How does a small helical protein grip a surface that mixes greasy side chains with charges and exposed backbone? Burying the first is favorable, but polar groups give up water and need new partners. The target here is a DUF739 family protein from Catenibacterium sp., possibly just one domain of it. Nothing here is measured: structures and outcomes alike come from computational prediction.

Target: MNEEISFDYSSLRGKIIEQFGTIKNFSEKWGHSYNTVSRKLNNKVSFSLQDIKETSKLLNIEPDEVPKYFFNLKVYKNKL

Starting binder: MEEKKKKEEKMFKKFLAAVAKALFHPEDPKEALKSFKEVAKEFKDVTSAEPAKELLEELLKADDLEDIIKKIDNVDWQGLTKDVKEHIKKN

Binder helix 1 and the following loop meet a largely helical patch around target Leu49, Lys53, Pro63 and Pro67. Binder helix 5 lies across target Ile5, Phe7, Phe71 and Leu73. Every mutation is made in the reference, the best binder so far, which stays unchanged unless a design beats it.

## Design 1

Do methionine in place of Leu23, tryptophan in place of Phe24, leucine in place of Ile72 and arginine in place of Lys85 strengthen binding?

Prediction: No, binding roughly matches the reference. Trp24 additionally reaches target Ile52, and Arg85 hydrogen-bonds to the target backbone, but Met23 loses target Lys53 and Arg85 loses Ile5. Gains and losses may cancel.

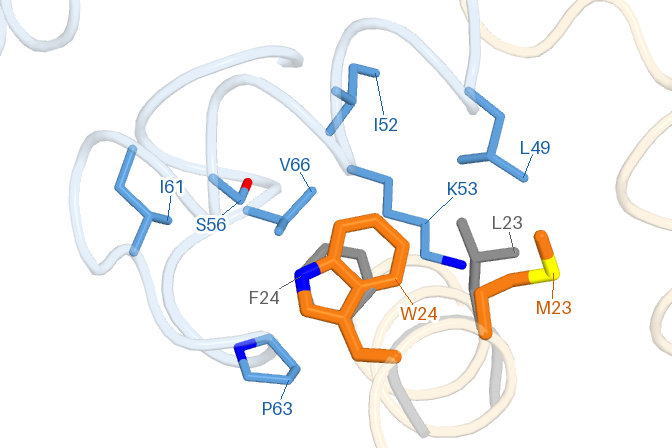
Trp24 and Met23 (orange, old side chains gray) near target Leu49, Ile52 and Lys53 (blue). Dashes in these pictures mark polar contacts in a single prediction; the description keeps to bonds found in a majority of the models.

## Design 2

How does methionine in place of Trp77 alter recognition of the target?

Prediction: Recognition improves, giving a new reference. Both side chains rest against target Leu49 and Phe71, and binder Leu23 even loses target Lys53, so contacts do not explain the gain. Flexible methionine may fit better than a rigid indole.

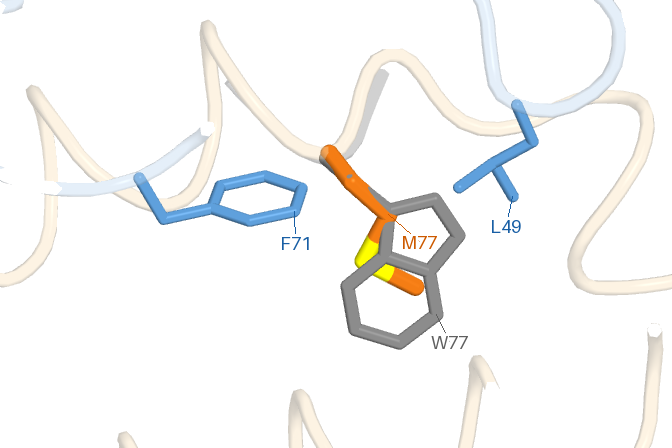
Methionine replacing Trp77, by target Leu49 and Phe71.

## Design 3

Do isoleucine in place of Ala20, tyrosine in place of Lys21, proline in place of Leu23 and isoleucine in place of binder Val75 destabilize the association?

Prediction: Yes, greatly. Ile20 adds target Pro67, but Pro23 gives up Leu49, and binder Phe24 loses target Ser56 and Val66. Proline may distort helix 1, or Ile20 may crowd the interface.

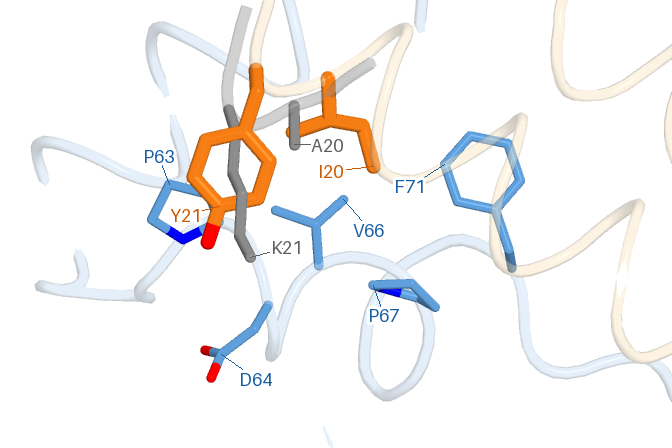
Ile20 and Tyr21 near target Pro63, Val66 and Pro67.

## Design 4

Does leucine in place of Phe24 bring stronger binding?

Prediction: No, binding is about equal. Leucine keeps target Lys53, Ser56 and Pro63, and trades Val66 for Lys57. An aromatic ring appears dispensable here.

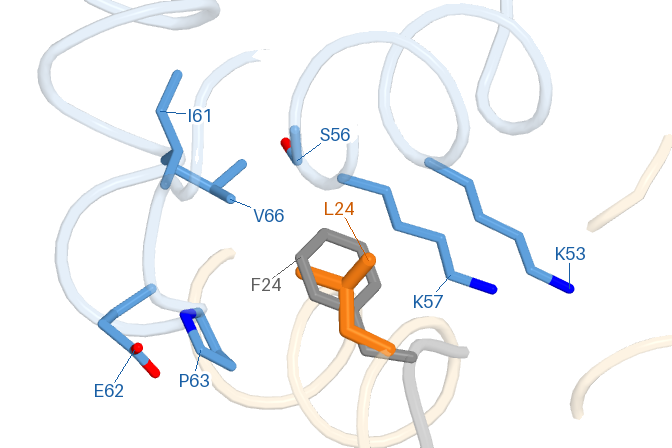
Leucine replacing Phe24, among target Lys53, Ser56, Lys57 and Pro63.

## Design 5

How do proline in place of Asp73 and glutamate in place of Asp76 affect recognition?

Prediction: Recognition worsens sharply, and the binder's placement becomes unreliable. Asp73 has no lasting target contact and Asp76 only grazes target Ser46, so lost contacts are an unlikely cause. Proline may disturb helix 4.

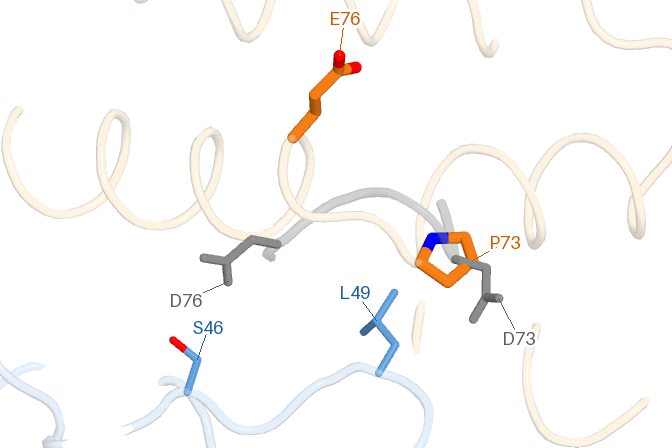
Pro73 and Glu76, overlaid on the reference pose, near target Ser46 and Leu49.

## Design 6

Do leucine in place of Phe24 and valine in place of Lys85 make the association less stable?

Prediction: No, stability is about the same. Leu24 repeats its earlier trade, while the shorter Val85 keeps target Leu73 but loses Ile5. Lysine's charge seems unnecessary at 85.

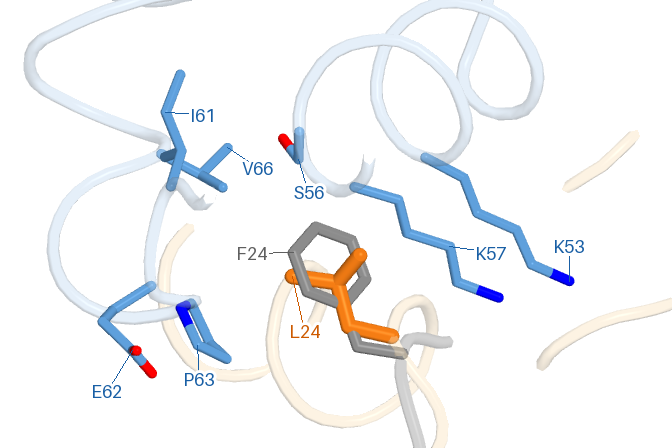
Leucine replacing Phe24, near target Lys53, Lys57 and Pro63.

## Design 7

Does histidine in place of Leu16 strengthen binding?

Prediction: No, binding weakens. Histidine retains target Phe71 and adds Pro67, but these nonpolar partners probably repay little of the cost of stripping water from its polar ring.

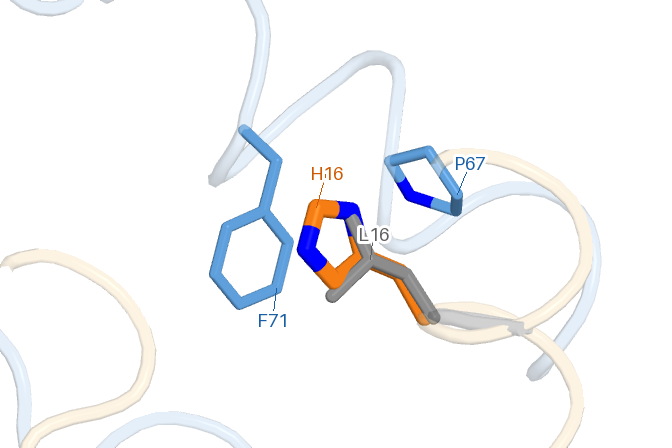
Histidine replacing Leu16, by target Pro67 and Phe71.

## Design 8

How does recognition respond to arginine in place of Lys14, valine in place of Leu23, leucine in place of Ile72 and lysine in place of Glu86?

Prediction: It improves, and all four carry forward. Position 23 switches from target Leu49 to Lys53, which binder His25 now also touches and hydrogen-bonds to. Lys86 keeps target Ile5, Leu72 only brushes Leu49, and Arg14 has no regular partner. No single mutation can take the credit.

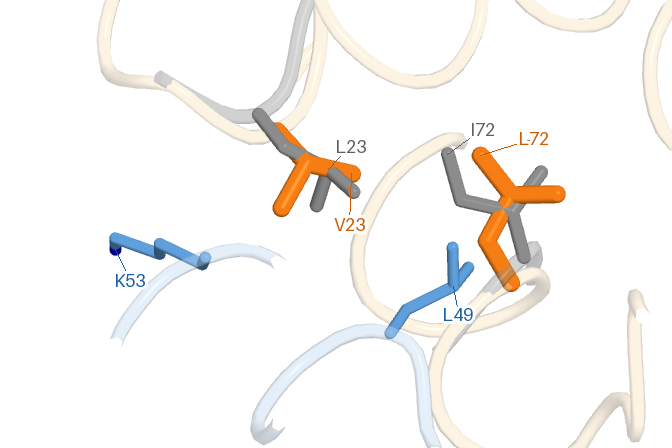
Val23 and Leu72 near target Leu49 and Lys53.

## Design 9

Do isoleucine in place of Lys82 and proline in place of Lys86 loosen the association?

Prediction: Yes, it becomes less stable. Ile82 loses target Phe7, Pro86 loses Ile5, and binder Gln78, Thr81 and Lys85 also shed contacts. Proline lacks the backbone NH that a helix needs and may disrupt helix 5.

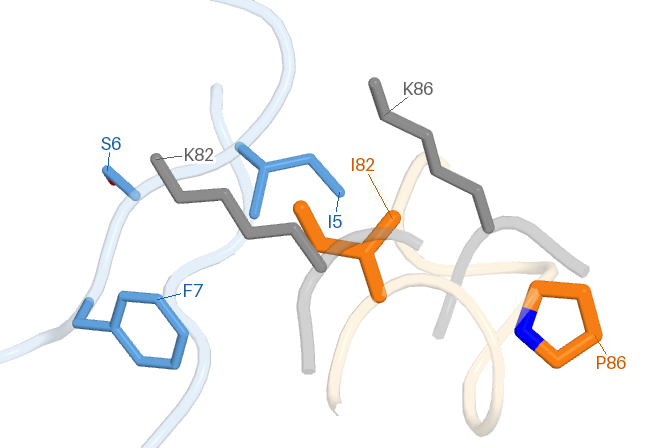
Ile82 and Pro86 near target Ile5 and Phe7.

## Design 10

Is binding stronger with leucine in place of Phe24, tyrosine in place of His25, glycine in place of Ala32 and glutamate in place of Asp67?

Prediction: No, it stays level. Tyr25 exchanges the hydrogen bond to target Lys53 for contact with Pro63, and binder Lys21 loses its salt bridge to target Asp64. Neither polar link looks essential. Positions 32 and 67 stay off the interface.

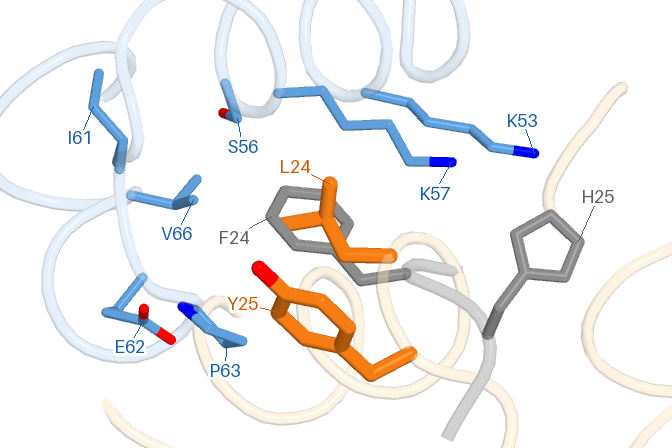
Leu24 and Tyr25 near target Lys53 and Pro63.

## Design 11

How does asparagine in place of Lys90 alter recognition?

Prediction: Recognition is essentially unchanged. Neither residue holds the target. Binder Lys89 loses its salt bridge to target Glu3, suggesting that this pair contributes little.

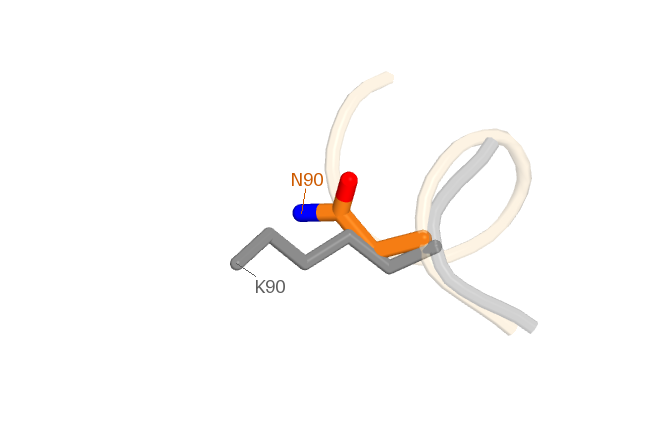
Asparagine replacing Lys90, with no target residue close enough to draw.

## Design 12

Does tyrosine in place of Phe24 make the association less stable?

Prediction: Yes, stability falls. Tyrosine hydrogen-bonds to target Ser56 and the Ile61 backbone but loses Lys53 and Val66, while binder Val23 and His25 also stop packing against target Lys53. Satisfying the hydroxyl seems to cost more packing than it is worth.

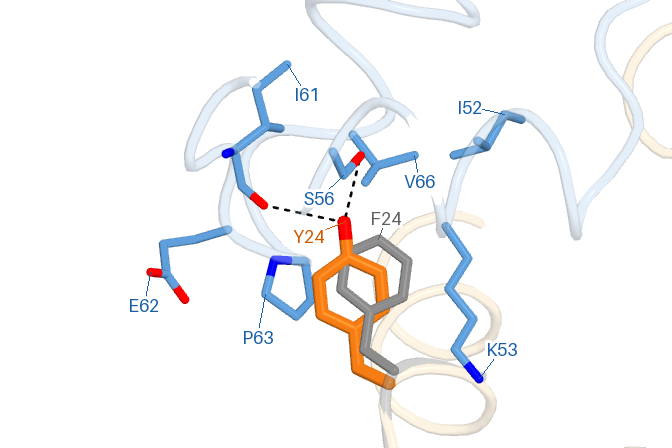
Tyrosine replacing Phe24, among target Ser56, Ile61 and Pro63.

## Design 13

Do isoleucine in place of Ala17 and isoleucine in place of Lys89 bring stronger binding?

Prediction: Yes, and this becomes the reference. Where alanine only skims the surface, Ile17 settles against target Asp64 and Pro67, and Ile89 reaches target Val75. Added nonpolar burial, at either position or both, plausibly outweighs the lost salt bridges to target Glu3 and Asp64.

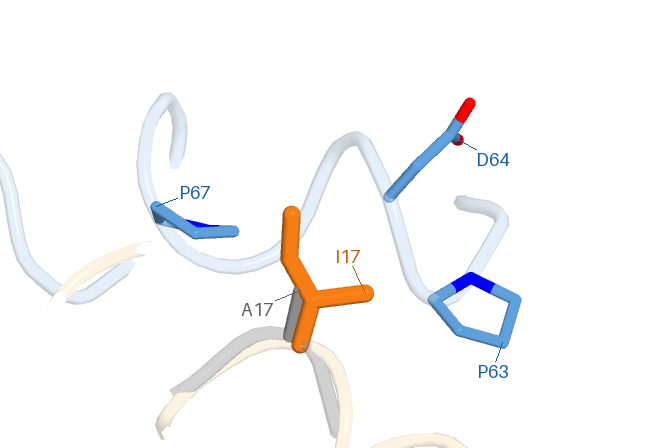
Isoleucine replacing Ala17, by target Asp64 and Pro67.

## Design 14

How does tyrosine in place of His25 change recognition?

Prediction: It hardly changes. Position 25 lets go of target Lys53, while binder Ile89 picks up target Glu3. This loop residue appears peripheral.

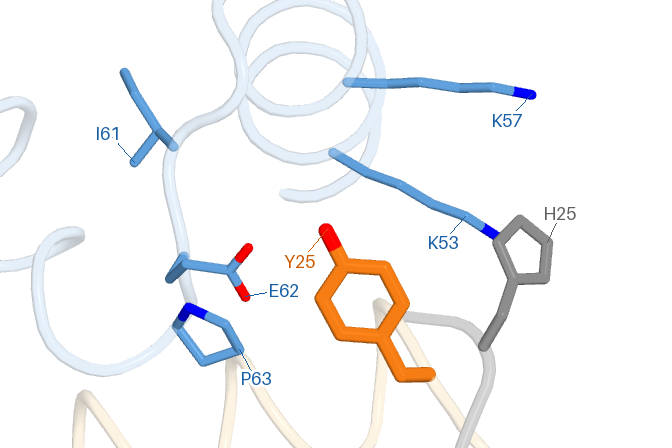
Tyrosine replacing His25, near target Lys53 and Pro63.

## Design 15

Is the association less stable with methionine in place of Phe24, tyrosine in place of His25, methionine in place of Gln78 and tryptophan in place of Lys82?

Prediction: Yes, far less. Met78 cannot reproduce glutamine's hydrogen bonds to target Tyr9 and the backbone of Phe47 and Phe70. Trp82 trades target Phe7 for Leu73, its helix neighbors lose contacts, and Met24 gives up target Ile52 and Val66. The missing hydrogen bonds are a likely cause, but not the only candidate.

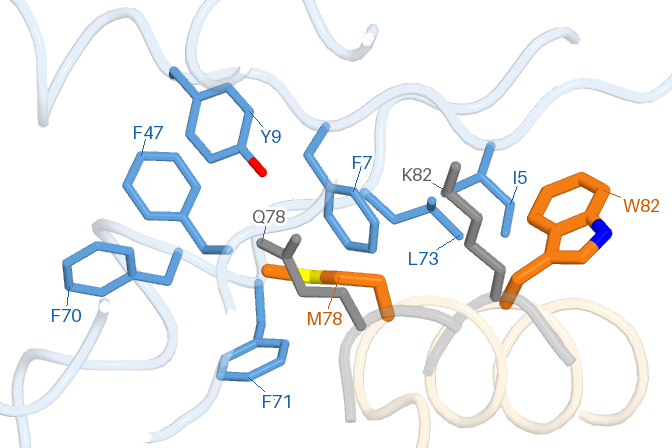
Met78 and Trp82 near target Phe7, Tyr9, Phe47 and Phe70.

## Design 16

Do glutamate in place of Lys13, glutamate in place of Asp76, alanine in place of Gln78 and isoleucine in place of Lys85 strengthen binding?

Prediction: No, binding weakens. Glu13 and Ile85 keep their partners and Glu76 gains a hydrogen bond to target Ser46, but Ala78 retains only target Phe7. Losing glutamine is again the chief suspect, though not tested alone.

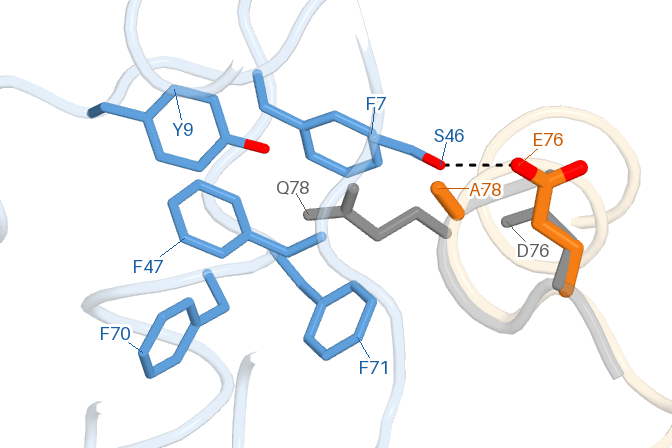
Ala78 and Glu76 near target Phe7, Tyr9 and Ser46.

## Design 17

How do valine in place of Lys85 and asparagine in place of Lys90 affect recognition?

Prediction: Recognition stays much the same. Val85 covers target Ile5 and Leu73 as lysine does. Asn90 hydrogen-bonds to target Glu3, probably too near water to add much.

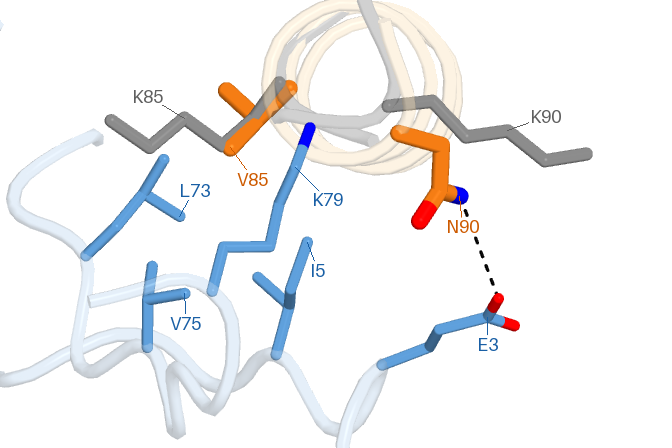
Val85 and Asn90 near target Glu3, Ile5 and Leu73.

## Design 18

Do leucine in place of Phe24 and lysine in place of Glu31 destabilize the association?

Prediction: No, stability is comparable. Leucine gives up target Ile52 and Val66 but holds Lys53, Ser56 and Pro63, which apparently suffices. The charge reversal at 31 lies off the interface.

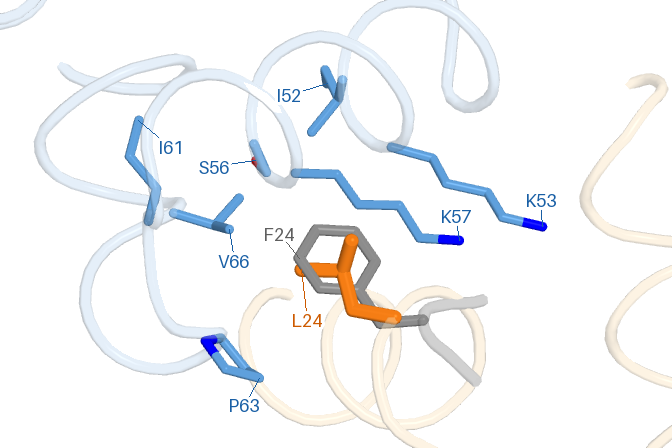
Leucine replacing Phe24, among target Lys53, Ser56 and Pro63.

## What the target asks for

Design 13, which includes the mutations of designs 2 and 8, is the best overall. It is predicted to bind far better than the starting binder, with a confidently modelled interface.

Final binder: MEEKKKKEEKMFKRFLIAVAKAVFHPEDPKEALKSFKEVAKEFKDVTSAEPAKELLEELLKADDLEDIIKKLDNVDMQGLTKDVKKHIIKN

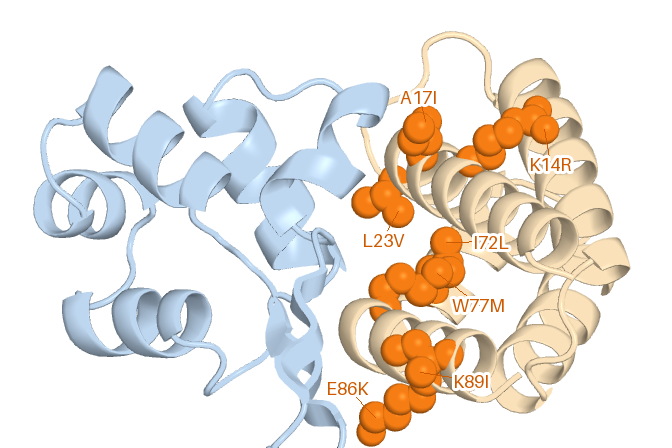
The final complex, with the target pale blue, the binder pale orange and side chains changed from the start as orange spheres.

The predictions favor mostly nonpolar packing around a polar anchor. In the binder, that means leucine at 16 against target Phe71, phenylalanine or leucine at 24 between target Lys53 and Pro63, and methionine at 77 against target Leu49 and Phe71. Isoleucines at 17 and 89, favored as a pair, extend the packing to target Pro67 and Val75. Gln78 appears to be the anchor, satisfying target Tyr9 and nearby backbone, while Thr81 and the hydrocarbon stems of lysines 82, 85 and 86 cover the target's strands.

Positions 25, 85 and 90 look tolerant, and peripheral salt bridges seem expendable. The predictions argue against histidine at 16 and tyrosine at 24, despite the new contacts they make. With less certainty, since other mutations accompany them, they also disfavor replacing Gln78 or Lys82, or putting proline into the binder's helices.